Scientist: The target is a gammaproteobacterial pyruvate dehydrogenase complex repressor, possibly just one domain: MAYSKIRQPKLSDVIEQQLEFLILEGTLRPGEKLPPERELAKQFDVSRPSLREAIQRLEAKGLLLRRQGGGTFVQSSLWQSFSDPAGGAALRPS

The starting design is this nanobody: QVQLQESGGGLVQPGGSLRLSCTASESILRFLIMGWYRQISGKERELVARIWSSGDYTDYSDSVKGRFTITRDNTKNTVYLQMNSLKRGDTAVYYCNALRIRSGRIENIWGQGTQVTVSS

The two are predicted to dock like this:
């Protein structure tokens, strides 16, 4: 039996998981601004589509927020739920 | 200030093996990527191998695939480069590198380098 054919996960998944870990663990703090996508892609030597996909997924999870006027900022899903004064949103899973 | 300390360089014959180590002064879980670059005399520093801290995703330059293996030990805050089947063209200064996001910028942290010489 060959050990499972190890396929590395899709790079956008790896980027998403790594950033999510750093946010939830507290190394990237709420309110912190991420470097621009172009600079991240350049420095990490990854395609911009792969990086953009990861960032879009983190935005959908409420862990990142893109502000008008530029910039992507760290948020926690727990922090975002806490900040909903209308009280209608369910607590999102981390 | 984070520091990276390399060790394990030296002189080896063609076909030989070496294992490089890079120990960080703090938890390597805080870095997105750690890796090894090398500078062959007269050339620009080039990627050798990288390891992402999640999922053990790895990248290798084509020139070292199948011969070099990057691994990490989170409990020792150390990244290793196992170099097998060494060739004279692998002679270079090898640098450890770590990347993290800090204060809206990417921070590149470099070790001082360790010399690897492949010669008979």
């Amino acid at each position: 039996m060959a050990y499972s054919k190890i396929r590395q996960p899709k790079l956008s998944d790896v980027i998403e998981q790594q950033l999510e870990f750093l946010i939830l663990e507290g190394t990237l703090r709420p309110g912190e601004k991420l470097p621009p996508e172009r600079e991240l892609a350049k420095q990490f030597d990854v395609s911009r589509p792969s990086l953009r996909e990861a960032i879009q997924r983190l935005e959908a999870k409420g862990l990142l927020l893109r502000r008008q006027g530029g910039g992507t900022f760290v948020q926690s899903s727990l922090w975002q739920s806490f900040s909903d004064p209308a009280g209608g949103a369910a607590l999102r899973p981390s | 200030q984070v520091q990276l300390q390399e060790s394990g360089g030296g002189l080896v014959q063609p076909g030989g093996s070496l294992r490089l180590s890079c120990t960080a002064s703090e938890s390597i879980l805080r870095f997105l990527i750690m890796g090894w670059y090398r500078q062959i005399s007269g050339k620009e520093r080039e990627l050798v191998a990288r390891i992402w801290s999640s999922g053990d995703y790895t990248d290798y330059s084509d020139s070292v695939k199948g011969r070099f293996t990057i691994t990490r030990d989170n409990t020792k805050n150390t990244v290793y480069l196992q170099m097998n089947s060494l060739k004279r063209g692998d002679t270079a200064v090898y640098y450890c590198n770590a990347l993290r996001i800090r204060s809206g910028r990417i921070e590149n942290i470099w070790g001082q380098g360790t010399q690897v010489t492949v010669s008979s």

How does it sit?

Colleague: Numbering each chain sequentially, without an antibody scheme, the nanobody's W52 lies against a hydrophobic target patch of L11, V14, I15, F44 and V46. Nearby in CDR2, S53 and S54 hydrogen-bond to target Q18. CDR1 reaches target F21 and L22, while CDR3 covers target P35, L40 and Q43. These structures, and every outcome drawn from comparing them, are computed rather than measured.

Scientist: Taking that design as the reference, what about the nanobody mutations D56Y and Y57R in CDR2? D56 grazes target Q8, and Y57 rests on Q8, L11 and V14.

Colleague: The pair is predicted to weaken binding. Y56 reaches target P9, but R57 keeps only L11. Arginine probably covers that nonpolar surface less well than a ring.

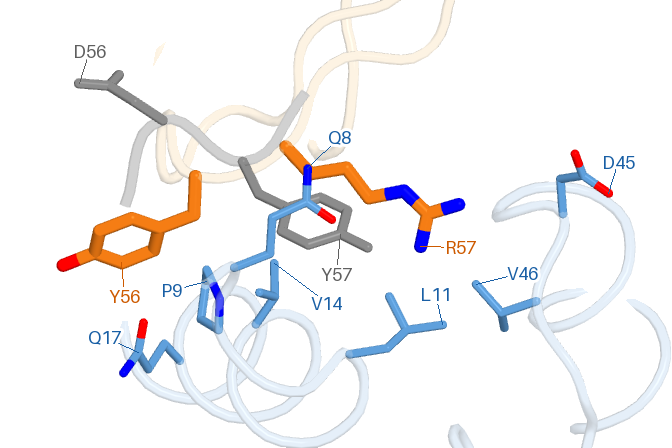
D56Y and Y57R near target Q8, P9, L11 and V14, with old side chains gray, new ones orange and target residues blue. The close-ups each come from a single predicted structure, whose polar contacts are dashed; only those that persist from model to model count as bonds in the text.

Scientist: And R30D with I33M in CDR1? R30 brushes target L22 and T27, and I33 contacts F44.

Colleague: Predicted binding weakens. Neither new residue holds a steady contact, so lost packing on target F44 may contribute.

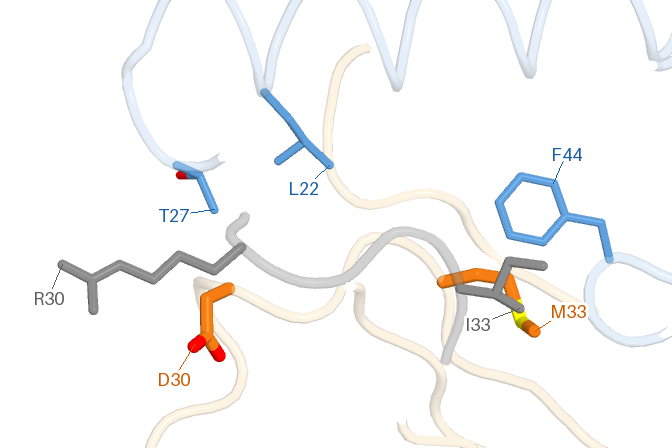
R30D and I33M with target L22, T27 and F44.

Scientist: Suppose Y57R comes with L99Y, changing a CDR3 leucine that lies against target F44?

Colleague: That is predicted to weaken binding greatly, and the variant has no reliable placement. Disturbing two hydrophobic contacts at once may be too much.

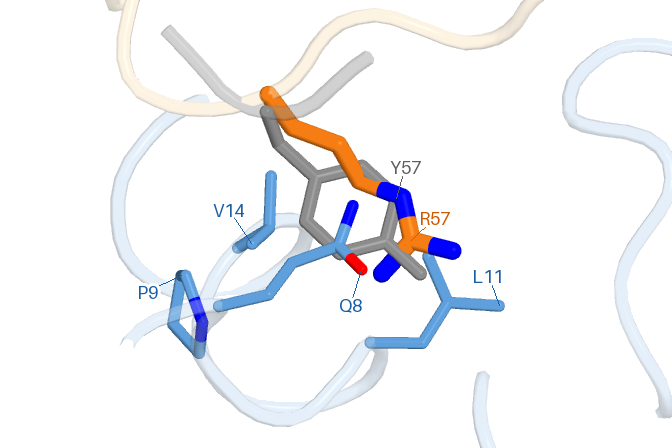
Y57R beside target Q8, P9, L11 and V14.

Scientist: What about R30E and R105K? R30 is marginal at target L22 and T27, as is CDR3's R105 at P35.

Colleague: Together they are predicted to strengthen binding, making this variant the reference. E30 settles against target T27, and K105 stays peripheral. The nanobody's I101 gains target F44, while N108 loses its hydrogen bond to Q43. The added packing may help, but neither mutation can be credited alone.

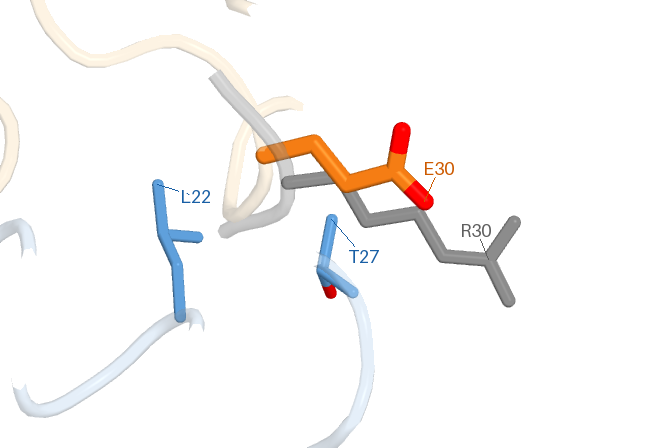
R30E next to target L22 and T27.

Scientist: In CDR3, I101 now touches target L28, P35, L40 and F44, and the S103 backbone bonds to E32. What do I101F and S103G do?

Colleague: They are predicted to weaken binding. F101 picks up target L19 and L22 but leaves P35 and L40, and G103 loses the bond. Despite new hydrogen bonds elsewhere, the larger ring may seat the loop less well.

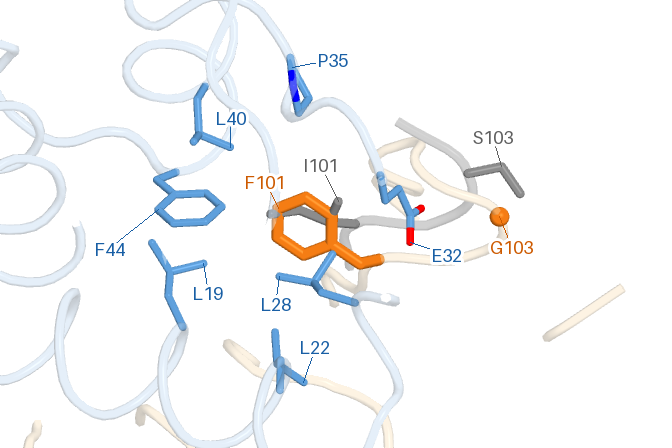
I101F and S103G among target L19, L22, L28, E32, P35, L40 and F44.

Scientist: How about R50Y and Y57V? CDR2's R50 hydrogen-bonds to the backbone of target F44 and D45, and Y57 still covers Q8, L11 and V14.

Colleague: Predicted binding weakens sharply, with no dependable docking. Tyrosine probably cannot reproduce arginine's multiple hydrogen bonds, and valine offers less surface than a ring.

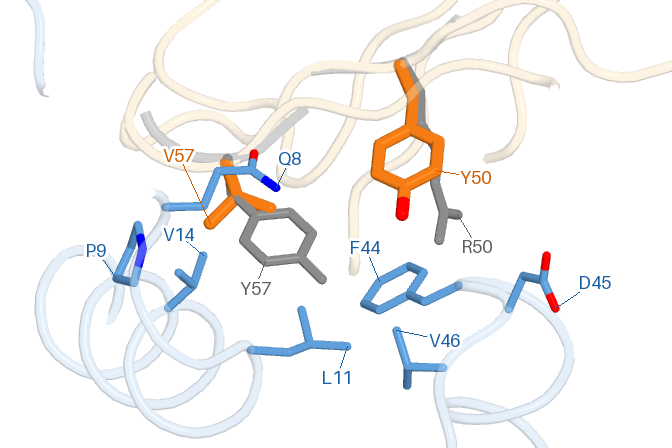
R50Y and Y57V laid onto the earlier design's pose, near target L11, V14, F44 and D45.

Scientist: And L32V with G55S? CDR1's L32 contacts target L22 and F44, while CDR2's G55 has no stable partner.

Colleague: This pair is predicted to strengthen binding and becomes the reference. V32 sits on target Q18 and F44, and S55 skims V14 and Q17. The nanobody's S53 and S54 gain hydrogen bonds to Q18, though T58 loses one to Q8. The smaller valine may let CDR2 settle around Q18.

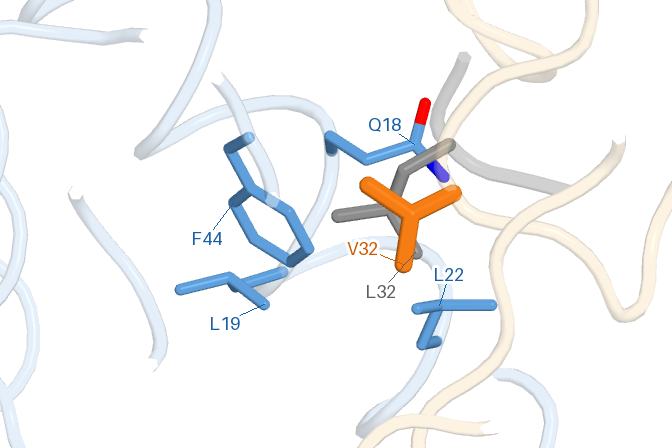
L32V beside target Q18, L19, L22 and F44.

Scientist: What if E30R restores the arginine, alongside S53T? E30 now only grazes target L22 and T27, and S53 bonds to Q18 through backbone and side chain.

Colleague: Binding is predicted to strengthen, so both mutations join the reference. R30 remains marginal and T53 keeps both bonds. The nanobody's L99 gains target Q43 as I101 leaves F44. Threonine's branching might steady the loop, but the contacts don't explain the gain.

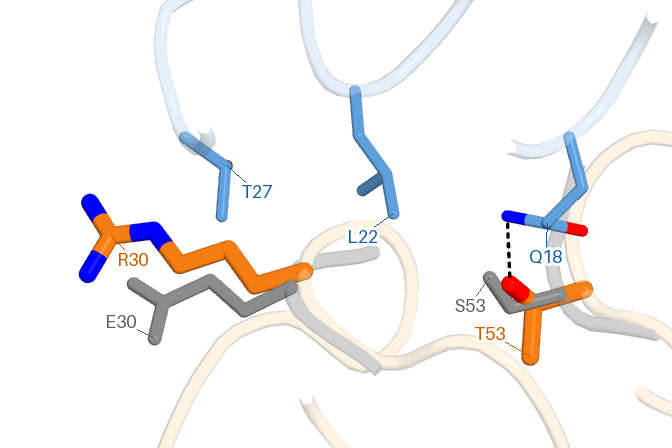
S53T and E30R with target Q18, L22 and T27.

Scientist: Consider R50P and G104K. R50 holds the target backbone at F44 and D45, and CDR3's G104 lightly touches E32 through P35.

Colleague: The prediction is much weaker binding, without a trustworthy arrangement. Proline cannot donate those hydrogen bonds, and lysine may crowd a spot suited to glycine.

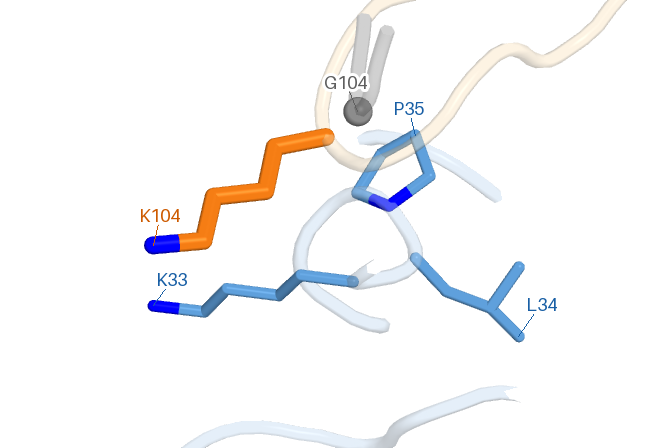
G104K laid onto the earlier design's pose, beside target K33, L34 and P35.

Scientist: What about Y57W and I106Y? Y57 lies on target P9, L11 and V14, and CDR3's I106 on P35, E39, L40 and Q43.

Colleague: They are predicted to weaken binding substantially. W57 adds target K10, and Y106 hydrogen-bonds to E39 and Q43 but abandons P35 and L40. The polar gains probably cannot repay the lost hydrophobic fit.

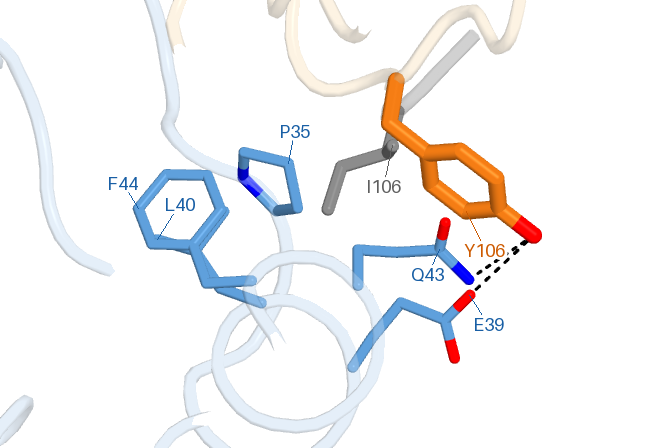
I106Y among target P35, E39, L40, Q43 and F44.

Scientist: And W52M with L99M? W52 spans target V14, I15, Q18, F44 and V46, while L99 contacts Q43 and F44.

Colleague: Here predicted binding weakens. M52 retains only target V14 and F44, and M99 just brushes Q43. The nanobody's D59 also nears target D45, pairing like charges. Methionine seems too slender to replace the indole ring.

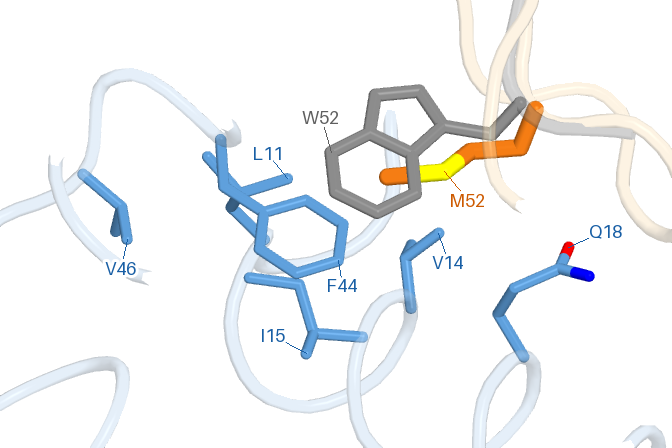
W52M against target V14, I15, Q18, F44 and V46.

Scientist: What if that tryptophan changes through W52L, with N108D in CDR3? N108 bonds to target Q43 in the present reference.

Colleague: A large weakening of binding is predicted. L52 also keeps just target V14 and F44, D108 has no lasting contact, and the D59 repulsion with target D45 reappears. Despite new backbone bonds elsewhere, the patch is probably underfilled.

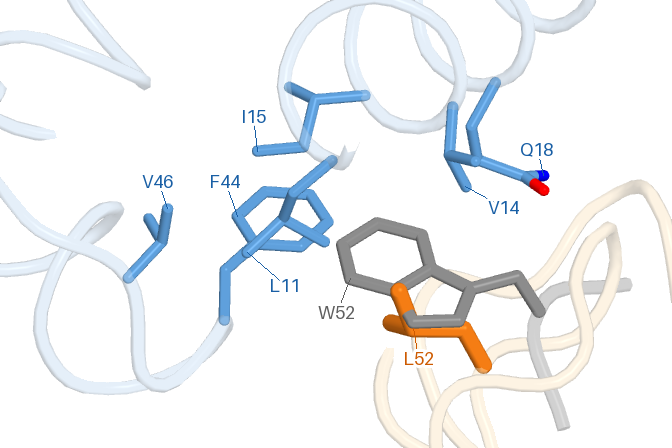
W52L facing target V14, I15, Q18, F44 and V46.

Scientist: How do T53G and S54G fare? Both old side chains hydrogen-bond to target Q18, and S54 also contacts Q17 and F21.

Colleague: They are predicted to weaken binding. The glycines keep only backbone bonds to Q18, and the nanobody's L99 loses its packing. Removing both hydroxyls while loosening the loop is a plausible cause.

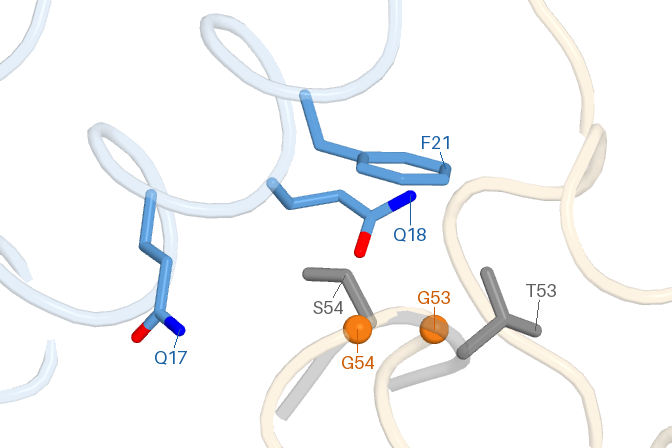
T53G and S54G near target Q17, Q18 and F21.

Scientist: And S54Q at that same serine, with I33L? I33 now barely reaches target F44.

Colleague: Predicted binding is essentially unchanged, and the reference stays. L33 is equally marginal. Q54 lacks the side-chain bond but lies against target Q17, Q18 and F21 and keeps a backbone bond to Q18, so packing may compensate.

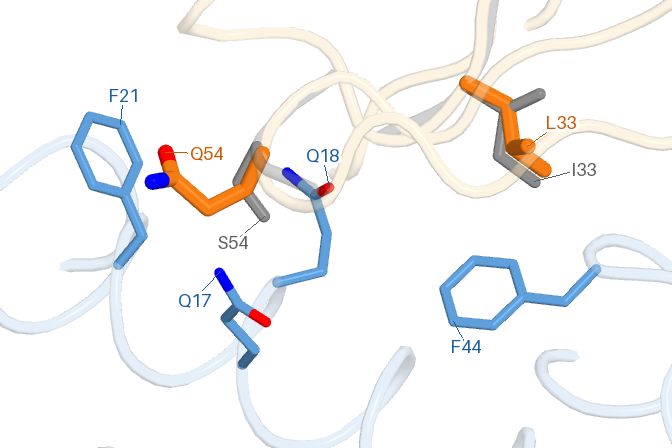
S54Q and I33L with target Q17, Q18, F21 and F44.

Scientist: What about V32L and W52F? V32 touches target Q18 and F44, and W52 covers the patch around I15.

Colleague: That variant is predicted to weaken binding markedly. L32 adds target L19 and L22, but F52 shifts to L11, V14 and Q18, leaving I15, F44 and V46. A single ring apparently cannot span the patch.

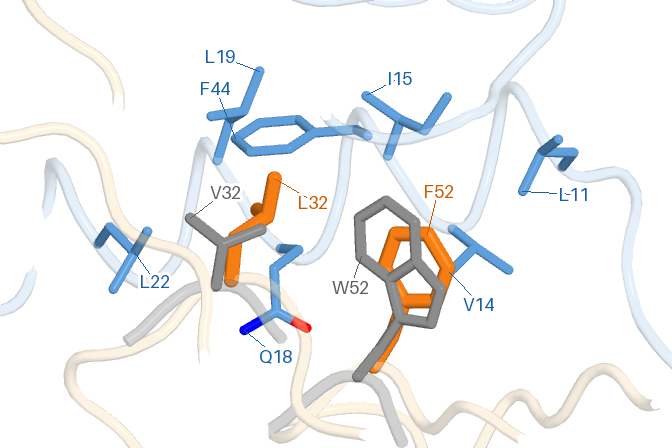
W52F and V32L among target L11, V14, I15, Q18, L19, L22 and F44.

Scientist: And R30S with S55G? R30 skims target L22 and T27, and S55 skims V14 and Q17.

Colleague: Binding is predicted to weaken greatly. Both positions stay marginal, yet the nanobody's F31 and T53 each lose a bond to target Q18, and Y57 leaves L11. The effect may be indirect, perhaps through glycine loosening CDR2.

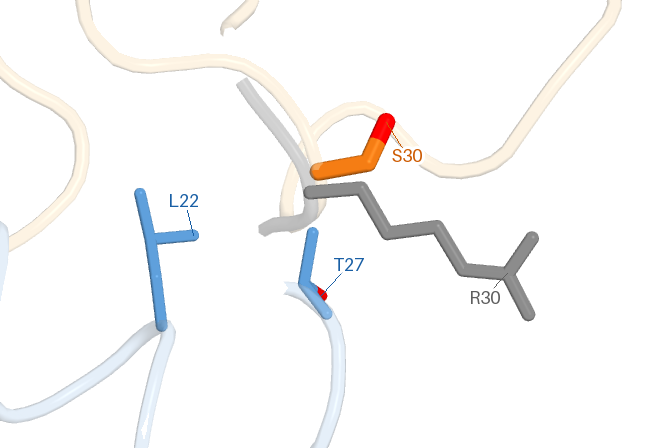
R30S beside target L22 and T27.

Scientist: Take V32Y and G104E. V32 sits on target Q18 and F44, and G104 lies lightly along E32 through P35.

Colleague: Much weaker binding is predicted. Y32 adds target L19 and L22, and E104 leans on K33, but the nanobody's S54 loses packing on Q18 and L99 on Q43. Extra bulk may displace neighboring contacts.

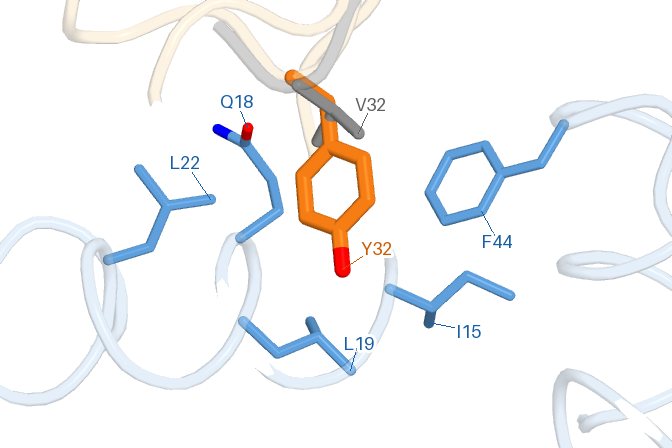
V32Y among target I15, Q18, L19, L22 and F44.

Scientist: What about S55L and I106R? S55 brushes target V14 and Q17, and I106 rests on P35, E39, L40 and Q43.

Colleague: These are predicted to weaken binding severely, leaving no credible placement. Arginine may suit target P35 and L40 poorly despite the acidic E39 nearby, and leucine could crowd CDR2.

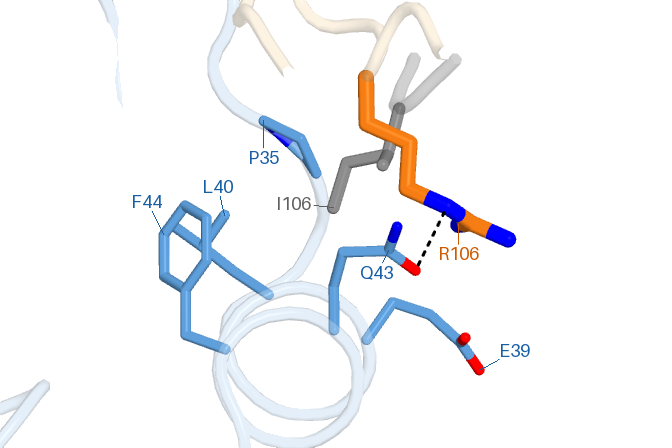
I106R near target P35, E39, L40, Q43 and F44.

Scientist: Which design comes out best, then?

Colleague: The reference carrying L32V, S53T, G55S and R105K, with R30 restored. It has a confidently modelled interface and is predicted to bind far more strongly than the start: QVQLQESGGGLVQPGGSLRLSCTASESILRFVIMGWYRQISGKERELVARIWTSSDYTDYSDSVKGRFTITRDNTKNTVYLQMNSLKRGDTAVYYCNALRIRSGKIENIWGQGTQVTVSS

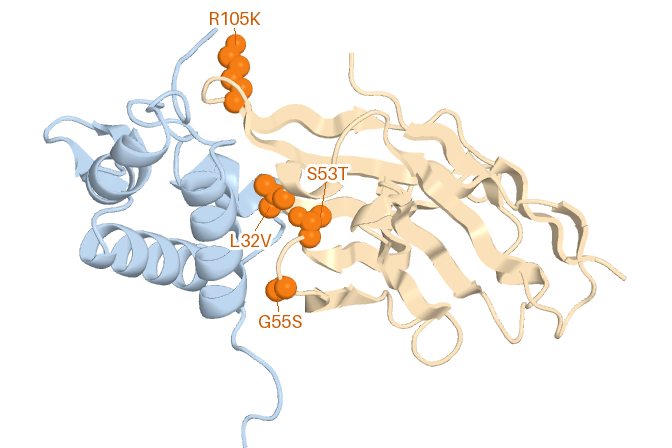
The whole final complex, with the target pale blue, the binder pale orange and side chains that differ from the start as orange spheres.

Scientist: So what does this target want from a binder?

Colleague: The mutations came in pairs, so individual preferences are inferences. The predictions favor tryptophan at nanobody position 52 across the V14, I15, F44 and V46 patch, tyrosine at 57 over L11 and V14, and arginine at 50 bonding to the target backbone. Around target Q18, they favor compact valine at 32, threonine at 53 and serine at 55, with serine or glutamine at 54. In CDR3, they favor aliphatic side chains at 99, 101 and 106 against target L28, P35, L40 and F44, and glycine at 104. They disfavor shrinking W52, stripping CDR2 down to glycines, and putting bulky or charged groups in place of those aliphatic contacts, even when new contacts appear.